Interviewer: The target is a bacterial Peptidase A2 domain-containing protein, possibly just one domain of it: MNFPYAKVTDISRFPNYKRTLPWIRFGIFNPLSPKKIIYPLGLVDSGSDITFVTHEIGEQLGYDIASVEKGEVIGVGGGNIDVYFHKVGIIVENIKNNKDLYKFVDLIGFTYKDFPLSMPQQTAILGTMGFFNHLNVCFKFPAQITIAQ

The starting minibinder is: SREARIIHYVYRQYKKIMSGEDPNPSEEKKEDLRRKARFIYRKGEEEGDLALILFAQRYLRVLR

The predicted pose of the binder on its target:
């Protein structure tokens, strides 16, 4: 299953410059309410030990974010973000090829606050726990990311 | 470029709003920022730039 690299503007710098980033669109759902699926963008980040998304996504999926013990404090964009781990469903599918679909449940972090101002809110970080421990990923910079079971 | 200056201006004003430096901007200022955010959104669509699209959406949500 192949996903193109995204060419994006880094708004945090002046003058702005383009970045080539391994962003993919993926599905996320609550196993207790699986009919609702949200499709955010995720950064495929081999440097992250965990997978996490913004609290807004978790709230839309019906999670009580802080009902569990606080998990990780994450240094993001010059700040720290508290993360709360929940059982969350992940779907990796190729829209152009509706035959391929990878689906799993794992511990996924929800932030307690918005992402830093330099980041979009409808994004995720796809890391070792909750992504790479389920999938084989090949980074073919600058063109595509290949994802397989 | 002119686009880069608009993006930077909107980003800085957004930071001021979110940090509490300008927590209650006037409706006239909000409308100017909404217009500029819609420009950024259109630019993102033209270029296929998902970062511009997503940031413009975040700016507009804050400016409601």
């Amino acid at each position: 299953m192949n996903f193109p690299y995204a060419k994006v503007t880094d708004i945090s710098r002046f003058p702005n410059y383009k970045r080539t980033l391994p962003w993919i669109r993926f599905g996320i759902f609550n196993p207790l309410s699986p009919k609702k699926i949200i499709y955010p963008l995720g950064l495929v980040d081999s440097g992250s030990d965990i997978t996490f998304v913004t609290h807004e996504i978790g709230e839309q999926l019906g999670y009580d974010i802080a009902s569990v013990e606080k998990g990780e404090v994450i240094g993001v964009g010059g700040g720290n973000i508290d993360v709360y781990f929940h059982k969350v469903g992940i779907i990796v599918e190729n829209i152009k090829n509706n035959k391929d679909l990878y689906k799993f449940v794992d511990l996924i972090g929800f932030t307690y606050k918005d992402f830093p101002l330099s980041m979009p809110q409808q994004t995720a970080i796809l890391g070792t726990m909750g992504f790479f421990n389920h999938l084989n990923v090949c980074f073919k910079f600058p063109a595509q990311i290949t994802i397989a079971q | 470029s002119r686009e880069a200056r608009i993006i930077h201006y909107v980003y800085r004003q957004y930071k001021k709003i979110m940090s509490g430096e300008d927590p209650n901007p006037s409706e006239e200022k909000k409308e100017d920022l909404r217009r500029k955010a819609r420009f950024i959104y259109r630019k993102g669509e033209e270029e296929g730039d998902l970062a511009l699209i997503l940031f413009a959406q975040r700016y507009l949500r804050v400016l409601r």

Designer: Every structure and every effect on binding here comes from computation, not experiment.

Interviewer: Is the D49E variant predicted to bind less or more avidly than the starting design?

Designer: Far less avidly. The binder's loop residue Asp49 touches the target's Val8, hydrogen-bonds to Thr9, including its backbone, and forms a salt bridge with Lys18. With glutamate, no reliable complex emerges. The charge is unchanged, so the extra length probably spoils the geometry.

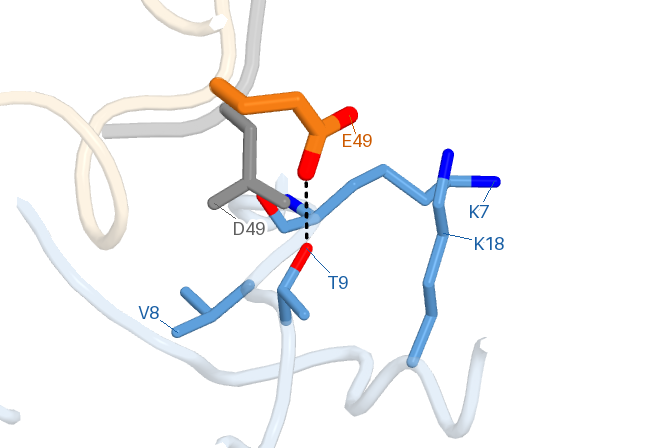
D49E near the target's Val8, Thr9 and Lys18, with the old side chain gray, the new one orange and target residues blue. Only one of the repeated predictions is pictured each time, with dashes for its possible hydrogen bonds; some don't hold up in repeat predictions, and the text doesn't count them.

Interviewer: Would R58M tighten or loosen the modelled grip?

Designer: Loosen it greatly. Arg58, on the binder's third helix, hydrogen-bonds to the backbone of the target's Phe115. Methionine cannot donate that bond, which may be why the variant finds no convincing placement.

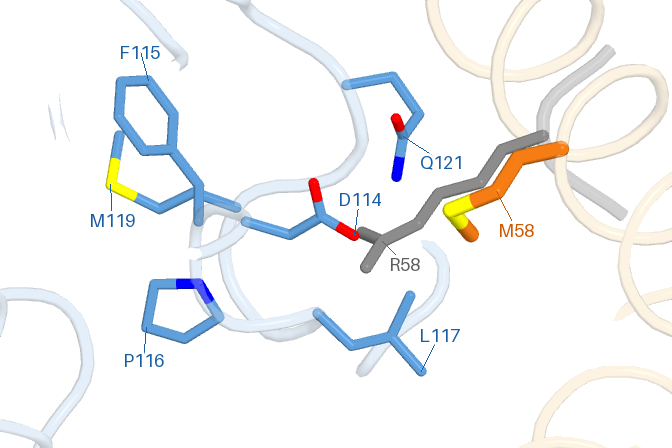
R58M beside the target's Phe115, Pro116 and Leu117.

Interviewer: Is F55H expected to bind less well?

Designer: No, better, so it becomes the incumbent, the best design so far. Phe55, also on the third helix, rests against the target's Ile11. Histidine keeps that contact and adds Met119 and Pro120, while the binder's Ile7 and Tyr11 reach the target's Asn16 and Ser118. A smaller, more polar ring seems to suit this loop.

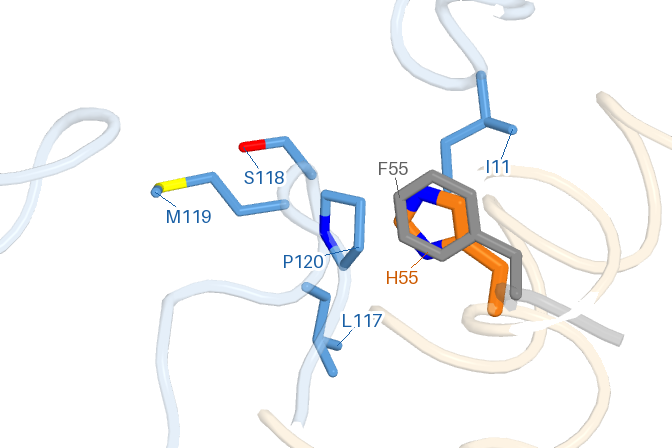
F55H among the target's Ile11, Met119 and Pro120.

Interviewer: Would ordering Y14V/L50E/Y59F give me a better predicted binder?

Designer: Yes, and all three swaps carry forward. On the first helix, Val14 settles against the target's Leu117, which tyrosine only grazed. On the third, Glu50 trades leucine's contact with the target's Leu41 for a salt bridge to Arg25, and Phe59 engages Ile11 and Leu117, where tyrosine merely brushed Ile11. The binder's Ala51 also gains the target's Pro120, while Asp49 packs less against Thr9. No single swap can claim the credit.

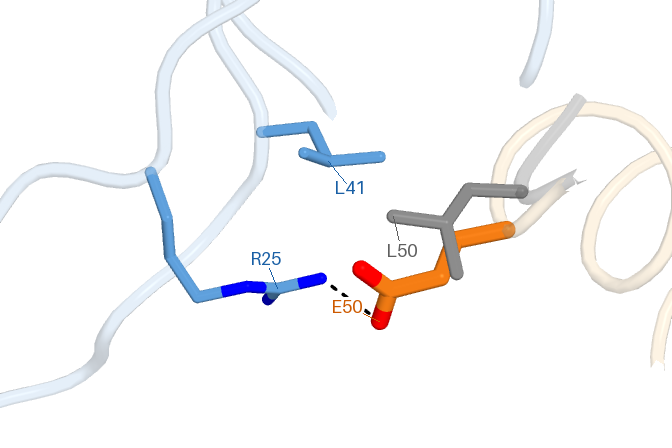
L50E beside the target's Arg25 and Leu41.

Interviewer: Should L52D bind less or more avidly than the incumbent?

Designer: Much less avidly, by prediction. Leu52, on the third helix, lies against the target's Thr9; aspartate only skims Thr9 and Lys18. Binder contacts with the target's Ser12, Phe14 and Pro120 also disappear. A short, charged group is probably a poor substitute for hydrophobic packing here.

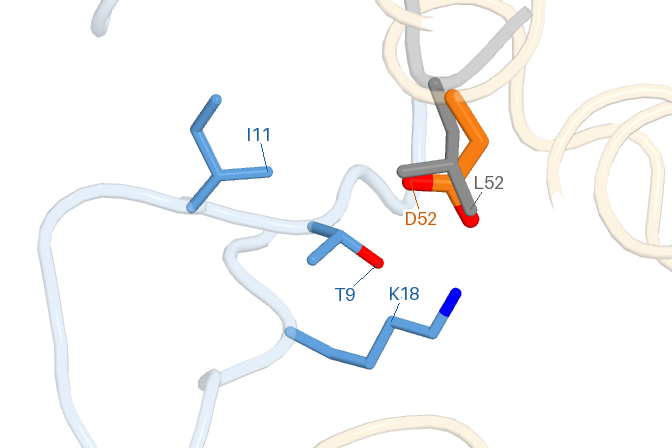
L52D near the target's Thr9, Ile11 and Lys18.

Interviewer: What does K15L do to the computed grip?

Designer: It tightens it, giving a new incumbent. Lys15, on the first helix, hardly reaches the target's Leu117, whereas leucine nestles against it. A hydrophobic neighbour plausibly shields Leu117 from water better than a flexible, charged one.

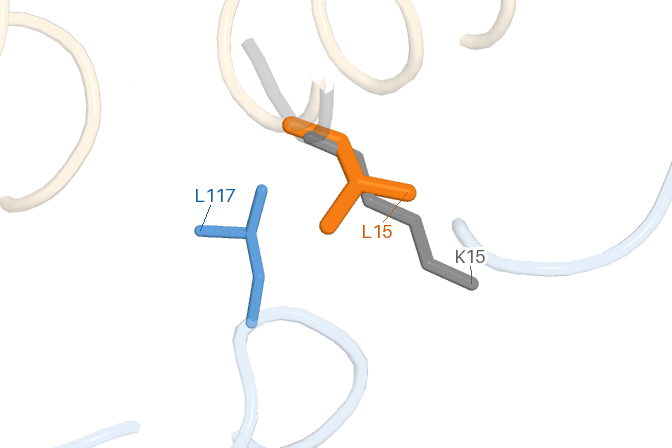
K15L beside the target's Leu117.

Interviewer: Is K43Y predicted to bind less well?

Designer: Yes, far less well. Neither side chain at this second-helix position makes lasting contact with the target, so direct contacts don't explain it. The interface shifts elsewhere: the binder gains contacts with the target's Leu41 and Gln121, but Glu47 loses its salt bridge to Lys18, Arg5 leaves Phe14, and Ala51 leaves Pro120.

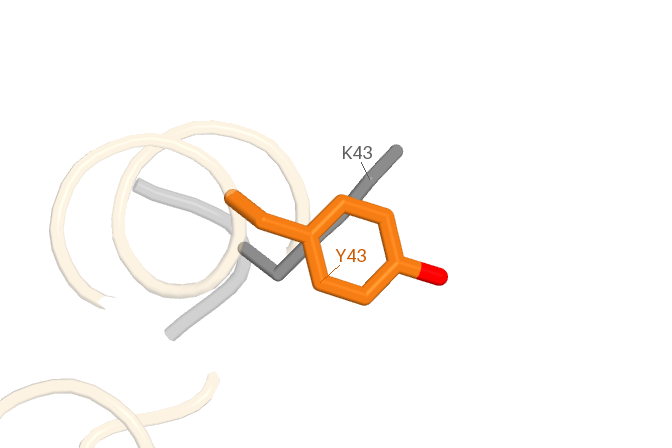
K43Y, with no target residue close enough to draw.

Interviewer: Would F39E get me a better binder?

Designer: No, a roughly equivalent one in the predictions, and the incumbent stays. This position is also on the second helix, and neither phenylalanine nor glutamate steadily touches the target, which may explain the tolerance.

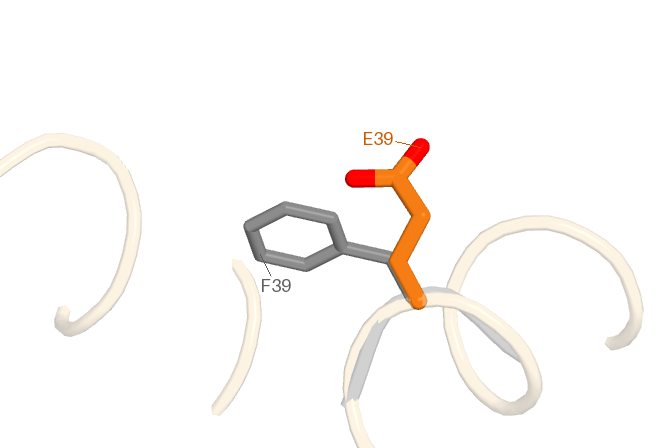
F39E, with no target residue near enough to show.

Interviewer: Is H55A modelled as more avid or less?

Designer: Far less. Alanine retains the target's Ile11 but gives up Met119 and Pro120. The binder's Ala51 and Leu54 also lose Pro120, and Arg58 loses its hydrogen bond to the Pro116 backbone, despite new contacts with the target's Leu41 and Gln121. Histidine's bulk apparently helps seat this loop.

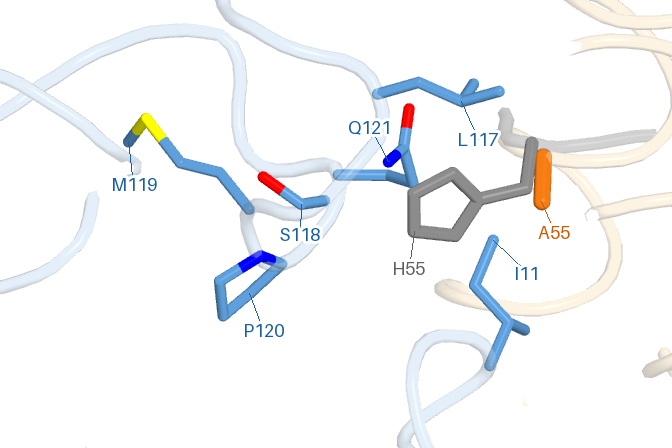
H55A near the target's Ile11, Met119 and Pro120.

Interviewer: Would L15A/M18A/E50L tighten or loosen the predicted hold?

Designer: Loosen it sharply. The binder's Leu15 and first-helix neighbour Met18 both press on the target's Leu117, which the alanines scarcely reach. Leu50 exchanges the Arg25 salt bridge for contact with the target's Trp23 and Leu41. The binder also gains packing at Thr9 but loses some at Pro120. Uncovering Leu117 and losing the charge pair could both hurt; this step cannot separate them.

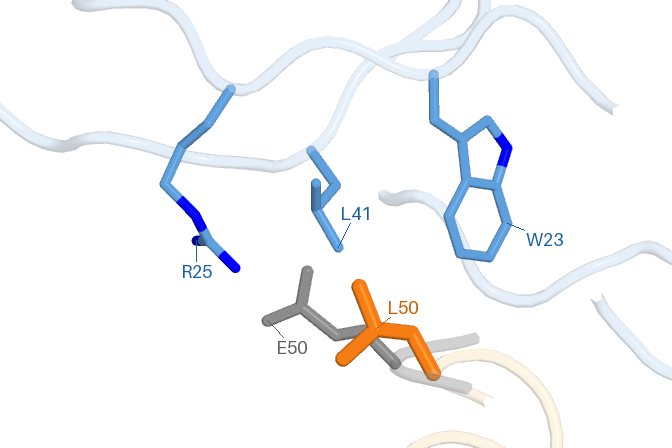
E50L among the target's Trp23, Arg25 and Leu41.

Interviewer: Is L15I/L52I/L54V expected to bind less well?

Designer: Yes, much less well, with no dependable binding position. The binder's Leu15, Leu52 and Leu54 meet the target's Leu117, Thr9 and Pro120, respectively. The replacements remain hydrophobic but branch next to the backbone, which changes their shape and suits helices less. Any of them might be responsible.

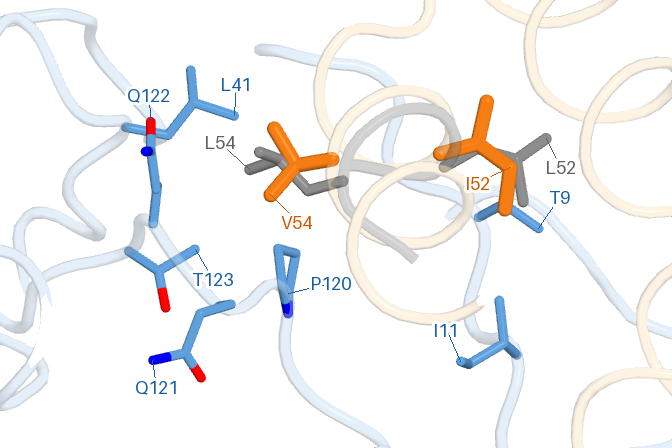
L54V and L52I near the target's Thr9, Ile11 and Pro120.

Interviewer: Would ordering D49S give me a better binder?

Designer: No, a worse one, as computed. Serine only brushes the target's Lys7, giving up Val8, the hydrogen bonds to Thr9 and the Lys18 salt bridge. The binder's Arg58 also loses its bond to the target's Met119 backbone. A small polar group evidently cannot replace the carboxylate, though it costs less than glutamate.

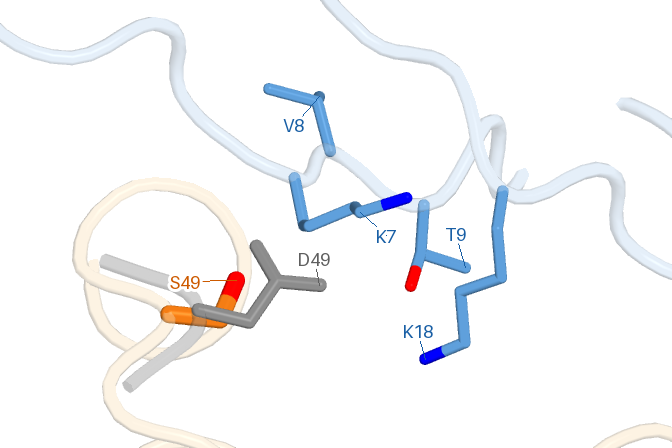
D49S near the target's Lys7, Val8, Thr9 and Lys18.

Interviewer: Is D49I/H55E/F59H predicted to bind less or more avidly?

Designer: Far less avidly, with no trustworthy complex to inspect. Isoleucine cannot supply Asp49's polar bonds, glutamate puts a charge where His55 meets the target's Ile11, Met119 and Pro120, and histidine is more polar than the Phe59 that covers Ile11 and Leu117. Each is a plausible liability, but their shares are unknown.

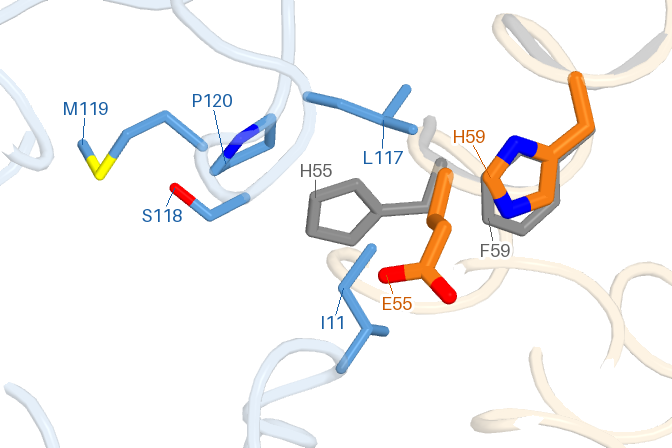
H55E and F59H, laid onto the earlier design's pose, near the target's Ile11, Leu117, Met119 and Pro120.

Interviewer: Would V14W tighten or loosen the modelled grip?

Designer: Loosen it greatly. Tryptophan touches the target's Leu117, as valine does, but the binder's Phe59 loses Ile11 and Leu117, and Arg58 loses its bond to the Pro116 backbone. Glu50 gains contact with the target's Leu41, without making up for it. The large ring probably crowds its neighbours.

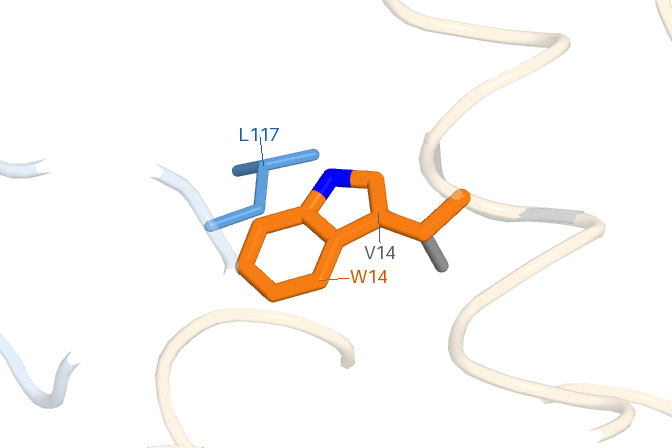
V14W beside the target's Leu117.

Interviewer: Is D49Y expected to bind less well?

Designer: Yes, far less well, and its placement is uncertain. Tyrosine is bulky and uncharged, so it presumably cannot reproduce aspartate's close fit with the target's Thr9 and Lys18.

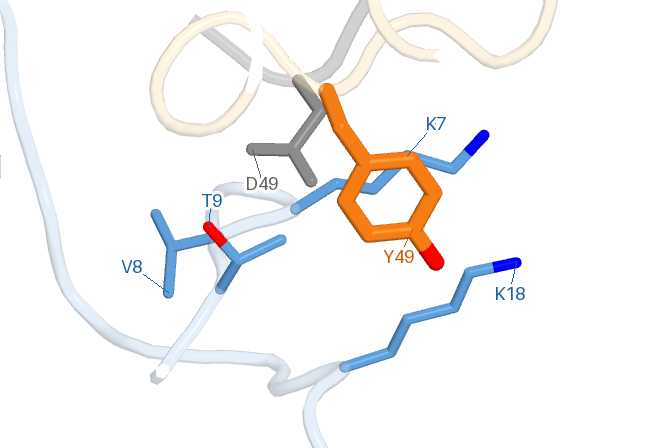
D49Y near the target's Val8, Thr9 and Lys18.

Interviewer: Would L54A give me a better predicted binder?

Designer: No, a much worse one. Leu54, on the third helix, leans on the target's Pro120; alanine only grazes Pro120 and Gln121. The binder's Glu50 picks up the target's Leu41, but Arg58 loses its bond to the Met119 backbone. Leucine's reach probably helps hold that loop in place.

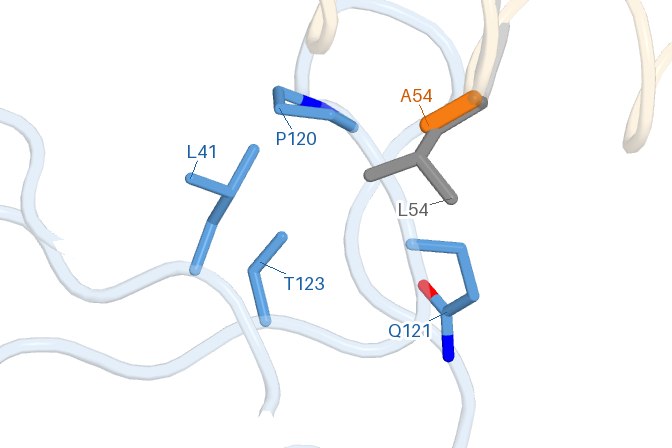
L54A near the target's Pro120 and Gln121.

Interviewer: Is H55Q computed to bind less or more avidly?

Designer: Less avidly. Glutamine keeps histidine's contacts with the target's Ile11, Met119 and Pro120, and even adds hydrogen bonds to the Leu117 and Ser118 backbone, while the binder's Ala51 loses Pro120. The contacts don't readily explain the decline, but added hydrogen bonds clearly guarantee nothing.

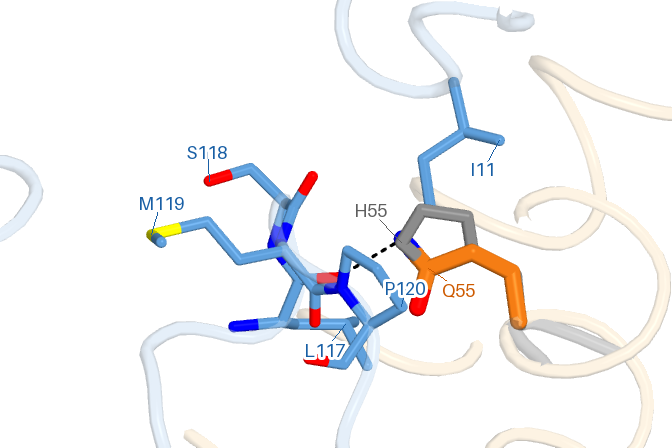
H55Q among the target's Ile11, Leu117, Ser118, Met119 and Pro120.

Interviewer: Which design comes out best overall?

Designer: The one carrying Y14V/K15L/L50E/F55H/Y59F, predicted to bind far better than the start, with a confidently modelled interface: SREARIIHYVYRQVLKIMSGEDPNPSEEKKEDLRRKARFIYRKGEEEGDEALILHAQRFLRVLR

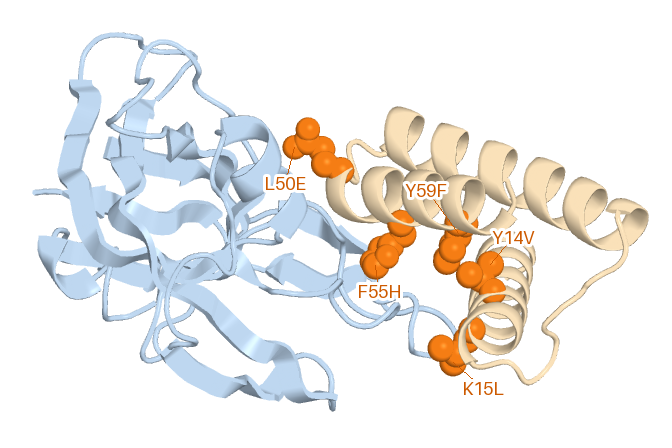
The whole final complex, with the target pale blue, the binder pale orange and side chains that differ from the start as orange spheres.

Interviewer: What does this target want from a binder?

Designer: The predictions favor precise polar anchors around hydrophobic packing. One anchor is the binder's Asp49, bonding to the target's Thr9 and Lys18; the other is Arg58, bonding to the backbone of Phe115, Pro116 and Met119. The binder's Glu47 and Glu50 pair with the target's Lys18 and Arg25, though neither is tested alone.

They favor surrounding the target's Leu117 with the binder's compact Val14 and hydrophobic Leu15, Met18 and Phe59, with leucine's benefit at 15 shown on its own. The binder's Leu52 should cover the target's Thr9, Leu54 should reach Pro120, and His55 should span Ile11, Met119 and Pro120. The first helix also rests on the target's Ile11, Ser12 and Phe14.

They disfavor replacing either anchor, even with glutamate at 49, as well as tryptophan at binder position 14, aspartate at 52, and alanine at 54 or 55. Positions away from the target need care too: 39 tolerates glutamate, yet tyrosine at 43 sharply weakens predicted binding.